# Mutating a minibinder against RelE

The target is the addiction module toxin RelE from Betaproteobacteria.

Target sequence: MSTVFLSPAAFQDLVRLELFLYESKDPLAGELLDFILDALQVLTHQPGMGRPVEGGLRELIISRRRSFFLARYAWDDVLDRVMVARIRHQREAGYHDDEV

Starting binder: NFFESLFEEESKKDEGLSPLEKAEKRIFRSKIRISAAKTIYARMGKGIRIVQPANMEDGYELLERLERDLEIVKKIEAAQ

In silico complex, binder last:
């Protein structure tokens, strides 16, 4: 069972996402944090669930209704640690990741 | 400290707001940061942690200062 650590940047990302929902008057404001943390908690038992991405990182897709969030993390299986580096909404970095 | 860094980043995005609106926005953002830290701390027994401690006491101290500053701004504006 791995411990999931939220980096300072990932914590700032969560706060930013909540504020974005409040500022856009999204009815999901106030619920997003628990939803994302519930999804991240899966990584305590399934740290390899996210797909491999560049830099030796993994990316977990966290889906809700018609949108999704992306969590980039590193998994250290020697220390049983997951380090969540960043969290973003599907539209923040754009969908220009078509280079397959 | 951690909370102060988050607050500084927010204030860079406050273009076009009145002093009162800026003060209110800072307070709201600080409350969201405290709430988020509380939610994450409640999950420590379930394996989720923050890398750097979000010291809740520092967060509450910052919030109290911001709320005091807001009340001062309100009094100045009411006195016209």

All structures and binding effects described here are predicted by computation, not measured in a laboratory.

## Ala36Asp/Lys46Ser

Problem: In the binder, Ala36 on helix 2 touches RelE's Phe11, and loop residue Lys46 makes a backbone hydrogen bond to RelE's Gln41. What happens with aspartate and serine?

Solution: The design ranks lower than the start, which remains the incumbent. Ser46 keeps the bond. Asp36 adds contact with RelE's Leu33 but sits near its Glu18, so charge repulsion is a plausible cause.

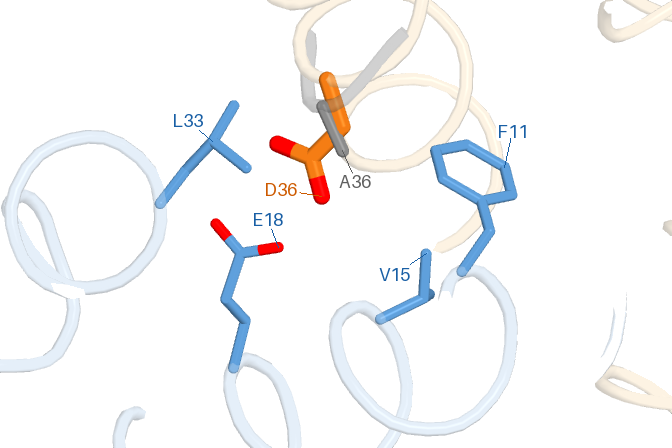
Ala36Asp, with the old side chain gray, the new one orange, and RelE's Phe11, Glu18 and Leu33 blue. These views use one predicted model apiece and draw its polar contacts as dashes; the text goes by what most predictions agree on, which may be fewer bonds.

## Arg29Ala/Ala36Lys

Problem: On binder helix 2, Arg29 rests against RelE's Leu19, and Ala36 against its Phe11. How does shortening one and lengthening the other fare?

Solution: The pair is predicted to be severely damaging. No reliable binding arrangement emerges, so contacts cannot show which mutation is responsible.

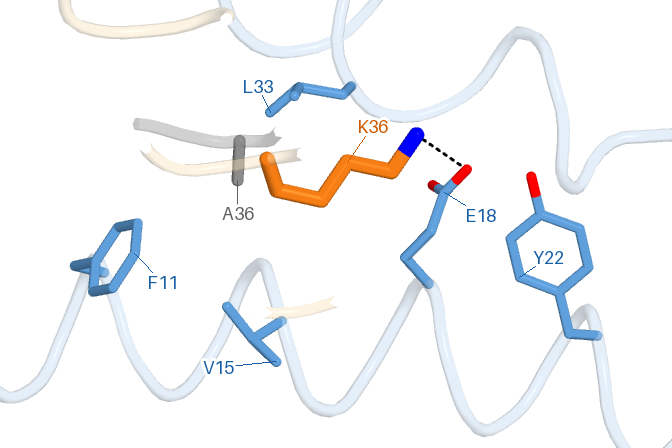
Ala36Lys with RelE's Phe11, Val15 and Glu18.

## Val51Phe

Problem: Just past the binder's strand, Val51 nestles among RelE's Phe5, Leu6, Ser7, Pro8 and Met83. What does an aromatic ring do here?

Solution: It is predicted to be tolerated, without displacing the incumbent. Phe51 retains only the Pro8 contact and a backbone hydrogen bond with Leu6, suggesting that backbone pairing matters more here than side-chain fit.

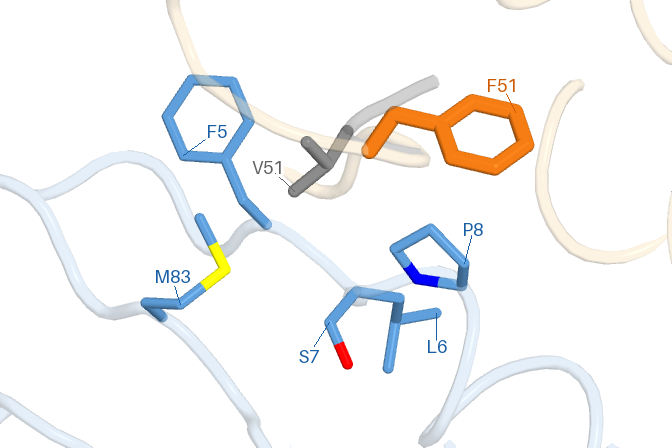
Val51Phe with RelE's Leu6, Pro8 and Met83.

## Arg49Glu

Problem: Arg49, on the binder's strand, lies over RelE's Thr3 and Phe5 and pairs with the backbone of its Val4 and Leu6. What follows a charge reversal?

Solution: This design ranks far higher and becomes the incumbent. Glu49 makes the same contacts, so they do not explain the gain. Elsewhere, binder Arg29 gains a salt bridge to RelE's Glu23 and binder Phe2 reaches RelE's Gln12 and Val15, while helix 2 loses some packing.

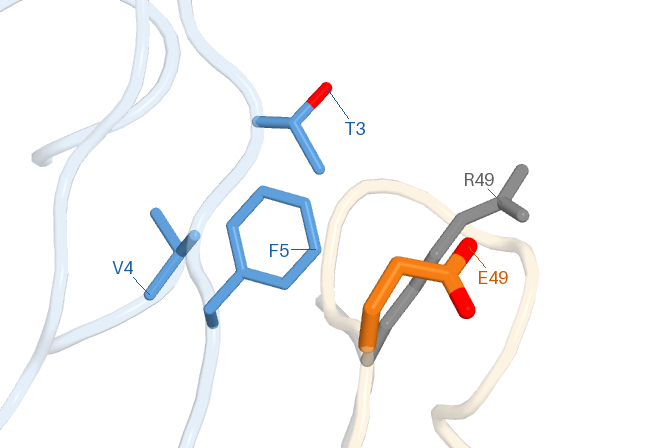
Arg49Glu with RelE's Thr3, Val4 and Phe5.

## Ile48Ala

Problem: The binder's strand presses Ile48 against RelE's Leu6 and Gln41. What if only a methyl group remains?

Solution: The mutation is predicted to destabilize the complex greatly. Ala48 only grazes RelE's Phe5 and Leu6, the binder shifts, and its Lys46 loses the bond to RelE's Gln41. Isoleucine's bulk probably holds the strand in place.

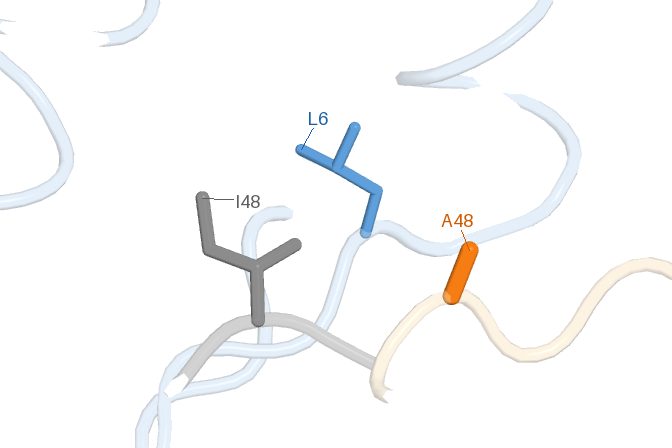
Ile48Ala with RelE's Leu6, the old binder overlaid on the new pose.

## Arg33Tyr/Glu49Arg

Problem: Binder Arg33, on helix 2, touches RelE's Val15, while Glu49 covers RelE's Thr3 and Phe5. How do tyrosine and a restored arginine compare?

Solution: They rank worse. Tyr33 adds contact with RelE's Leu19, and Arg49 keeps the strand contacts. Undoing Arg49Glu is the likely cost, leaving tyrosine's own effect unknown.

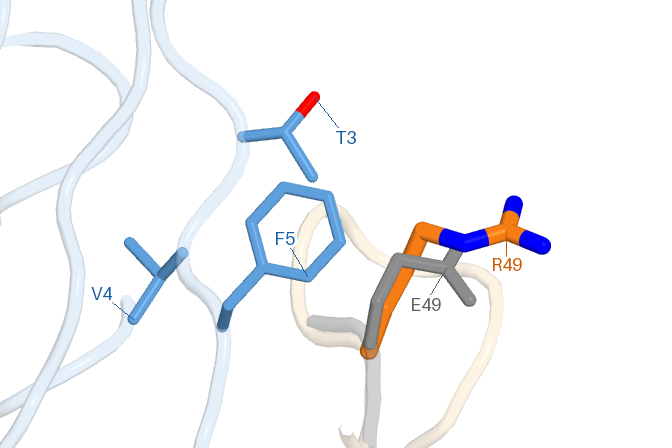
Glu49Arg with RelE's Thr3, Val4 and Phe5.

## Glu9His/Ile32Trp

Problem: Glu9 on binder helix 1 brushes RelE's Gln12, and Ile32 on helix 2 meets RelE's Glu18, Leu19 and Tyr22. What do rings at both positions bring?

Solution: The combination is computed to be highly unfavorable. His9 has no consistent partner, and Trp32 reaches the same residues as isoleucine. Either the lost charge or the added bulk could be responsible.

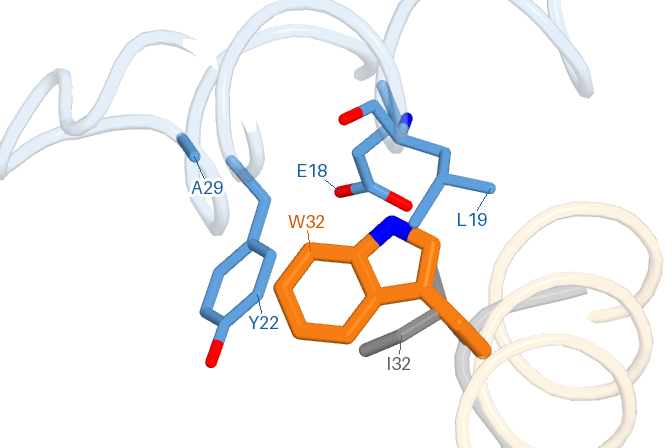
Ile32Trp with RelE's Glu18, Leu19 and Tyr22.

## Glu9Arg

Problem: Binder Glu9 makes only glancing contact with RelE's Gln12. Does its charge matter?

Solution: The design ranks far lower. Arg9 finds no lasting contact, and binder Phe2 loses RelE's Phe11, Gln12 and Val15. RelE's nearby Arg16 may favor an acid here, which would also fit the histidine result.

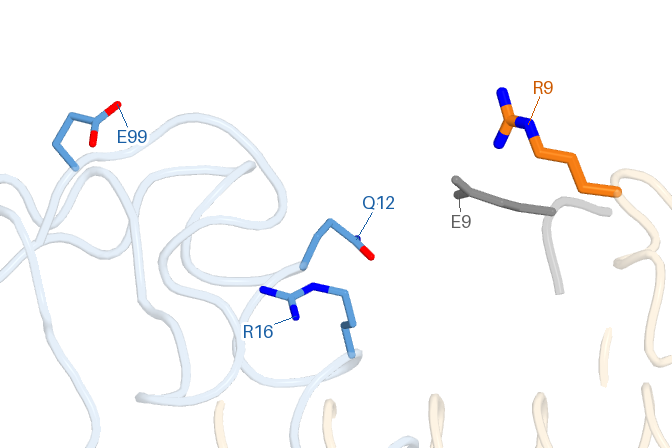
Glu9Arg with RelE's Gln12 and Arg16.

## Ile48Glu

Problem: Binder Ile48 sits against RelE's nonpolar Leu6 and polar Gln41. How does an acid suit this mixed setting?

Solution: Glutamate is predicted to be very damaging, and the binder's placement becomes uncertain. Together with the alanine result, this suggests a need for hydrophobic bulk.

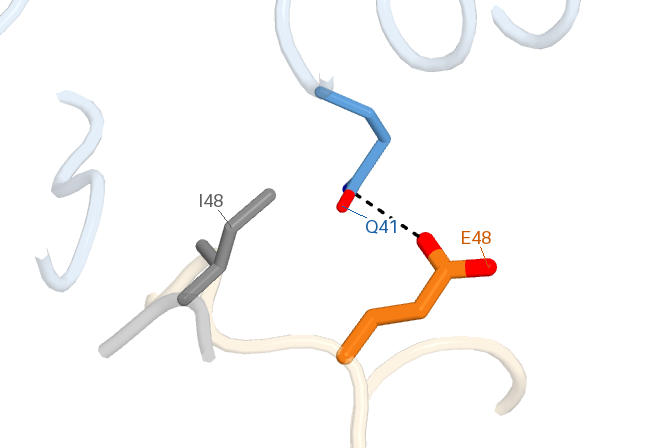
Ile48Glu with RelE's Gln41, the old binder overlaid on the new pose.

## Asn1Ser/Lys46Asp

Problem: Binder Asn1 has no regular partner, and Lys46 bonds to RelE's Gln41 through its backbone. What do serine and aspartate change?

Solution: The ranking hardly moves, and the incumbent stays. Ser1 remains free, while Asp46 keeps the backbone bond and adds a hydrogen bond to the same glutamine. Competition from water may make that addition worth little.

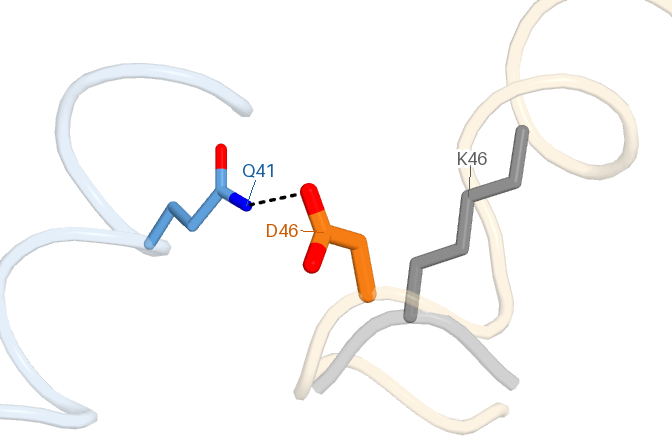
Lys46Asp with RelE's Gln41.

## Ala37Val

Problem: Ala37, on binder helix 2, scarcely reaches RelE's Phe11. What does a branched side chain do?

Solution: Valine is predicted to stabilize the complex and joins Glu49 in the incumbent. It settles against Phe11, probably filling a gap beside the ring. Binder Ala54 also reaches that ring, and binder Arg43 gains a hydrogen bond to RelE's Gln41.

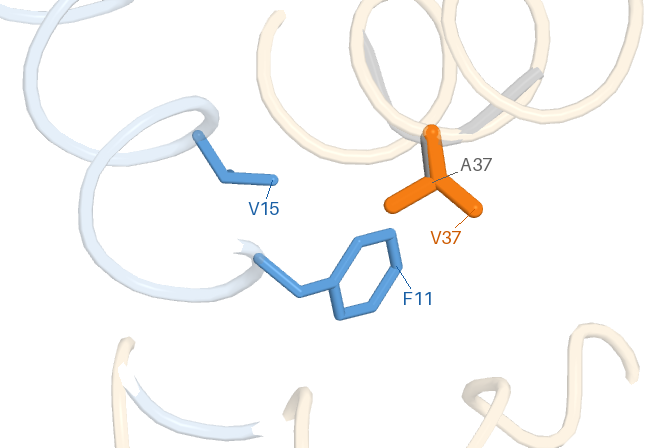
Ala37Val with RelE's Phe11 and Val15.

## Thr39Lys

Problem: Thr39, on binder helix 2, leans on RelE's Leu33. How does a long, positive side chain fare?

Solution: It is computed to be neutral and is not kept. Lys39 retains Leu33, forms a salt bridge with RelE's Glu18 and bonds to the backbone of its Gly30. The cost of immobilizing lysine, or binder Glu10's lost contact with RelE's Leu19, may offset these gains.

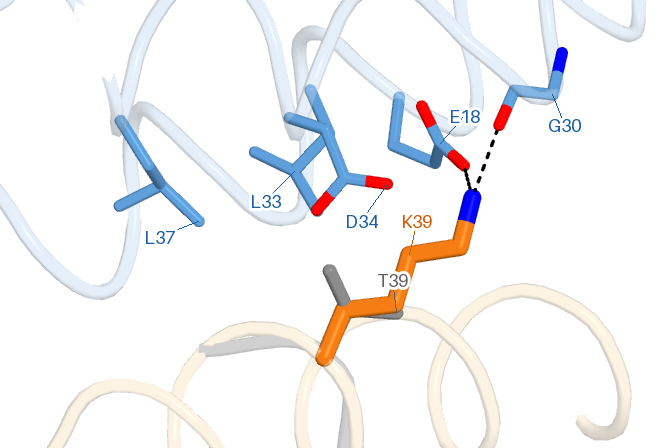
Thr39Lys with RelE's Glu18, Gly30 and Leu33.

## Gln52Tyr

Problem: Binder loop residue Gln52 skims RelE's Pro8 and Phe11. What comes of a tyrosine?

Solution: The design ranks much worse. Tyr52 lies against Pro8, but binder Phe2 loses RelE's Gln12, and binder Leu6 and Glu9 lose their packing and salt bridge with RelE's Arg16. The ring may unsettle helix 1.

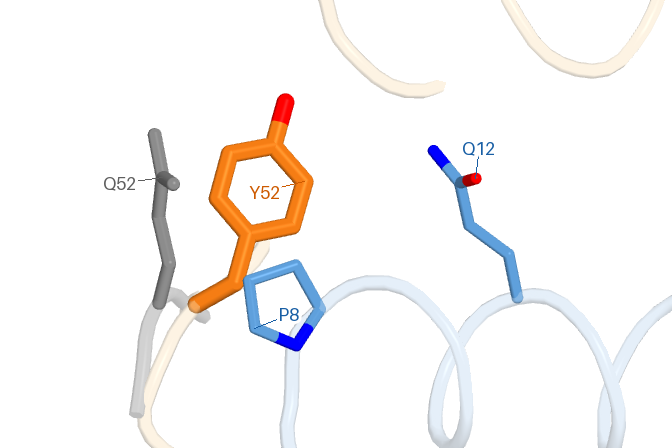
Gln52Tyr with RelE's Pro8 and Gln12.

## Arg33Met/Ile50Val

Problem: Binder Arg33 touches RelE's Val15, and Ile50 on the binder's strand touches RelE's Phe11. What if one loses its charge and the other shrinks?

Solution: The pair is predicted to be advantageous and is carried forward. Met33 spans RelE's Val15 and Leu19, Val50 keeps Phe11, and binder Lys13 gains a salt bridge to RelE's Glu23. Methionine plausibly suits this nonpolar patch better than arginine, though neither mutation is tested alone.

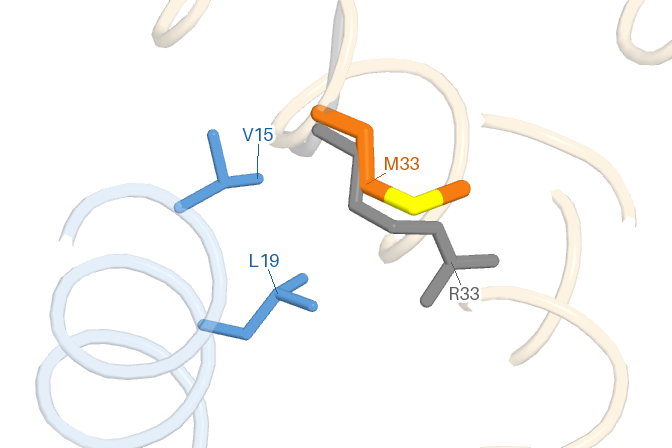
Arg33Met with RelE's Val15 and Leu19.

## Lys13Tyr/Ala36Ile

Problem: Lys13 on binder helix 1 pairs with RelE's Glu23, and binder Ala36 now meets RelE's Val15 and Glu18. How do bulkier, uncharged replacements perform?

Solution: They rank far below the incumbent. Tyr13 trades the salt bridge for packing against RelE's Glu23 and Ser24, while Ile36 adds RelE's Leu19 and Leu33. Lost charge pairing, crowding or both could explain the drop.

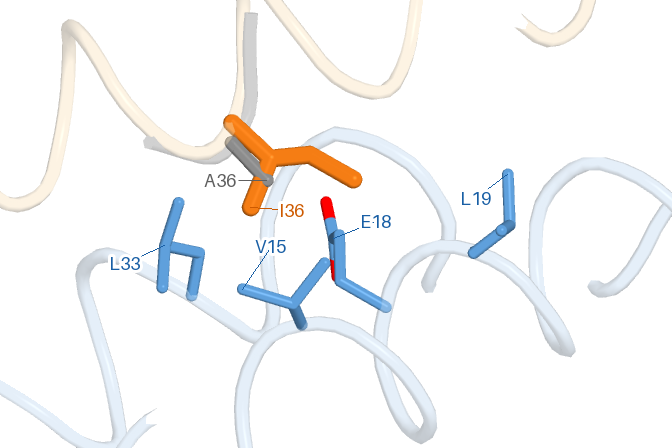
Ala36Ile with RelE's Val15, Glu18, Leu19 and Leu33.

## Glu10Asn/Arg29Lys

Problem: Binder Glu10 and Arg29 both touch RelE's Leu19. The first lies near RelE's like-charged Glu23, and the second forms a salt bridge with it. What do asparagine and lysine do?

Solution: The result is computed to be strongly unfavorable. Asn10 loses Leu19, Lys29 keeps the bridge but no longer packs against Glu23, and binder Lys13 loses its own bridge. Disturbing this network may outweigh any relief from repulsion.

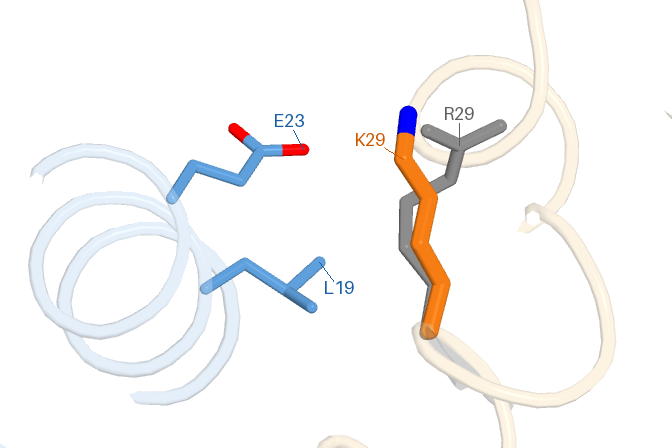
Arg29Lys with RelE's Leu19 and Glu23.

## Ile40Met

Problem: Ile40, on binder helix 2, sits among RelE's Phe11, Leu14 and Leu33. How does an unbranched side chain compare?

Solution: It ranks lower. Met40 keeps those partners, but binder Ile32 and Ala36 lose RelE's Glu18, and binder Arg43 loses RelE's Gln41. The stiffer isoleucine may seat the helix better.

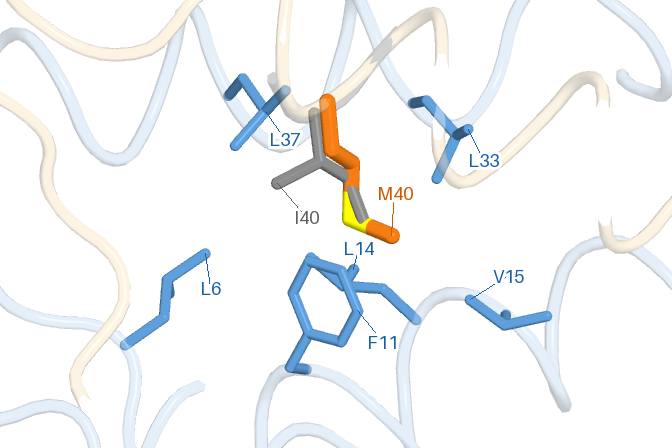
Ile40Met with RelE's Phe11, Leu14 and Leu33.

## What RelE wants from a binder

The best design, Arg33Met/Ala37Val/Arg49Glu/Ile50Val, ranks far above the start and has a confidently predicted interface.

Final binder: NFFESLFEEESKKDEGLSPLEKAEKRIFRSKIMISAVKTIYARMGKGIEVVQPANMEDGYELLERLERDLEIVKKIEAAQ

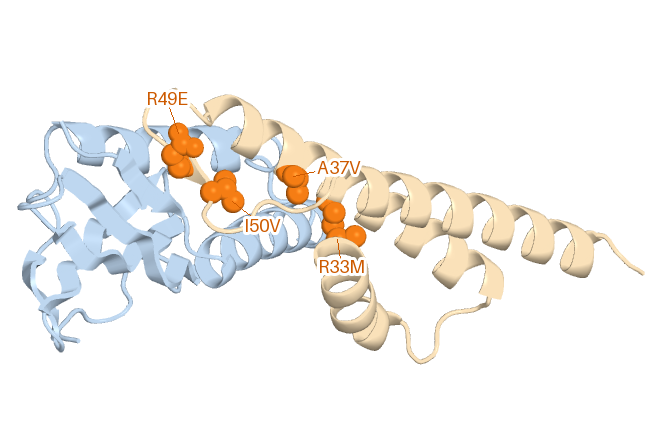
The final complex, with RelE pale blue, the binder pale orange and the mutated side chains as orange spheres.

The predictions favor a binder strand paired with the backbone of RelE's Val4 and Leu6, anchored by hydrophobic Ile48 and carrying glutamate rather than arginine at 49. On helix 2, they favor closely fitting nonpolar side chains: Val37 and Ile40 against RelE's Phe11, and Ile32 and Met33 around its Leu19.

Complementary charges border this core in the model. Binder Glu9 pairs with RelE's Arg16, binder Lys13 and Arg29 with RelE's Glu23, and binder Arg43 with RelE's Asp34 and Asp38. Binder positions 1, 39, 46 and 51 tolerate the replacements tried.

The predictions argue against a small or acidic residue at binder position 48, arginine at 9, methionine at 40 and tyrosine at 52. Keeping position 36 small and uncharged also looks prudent, although that evidence comes only from paired mutations.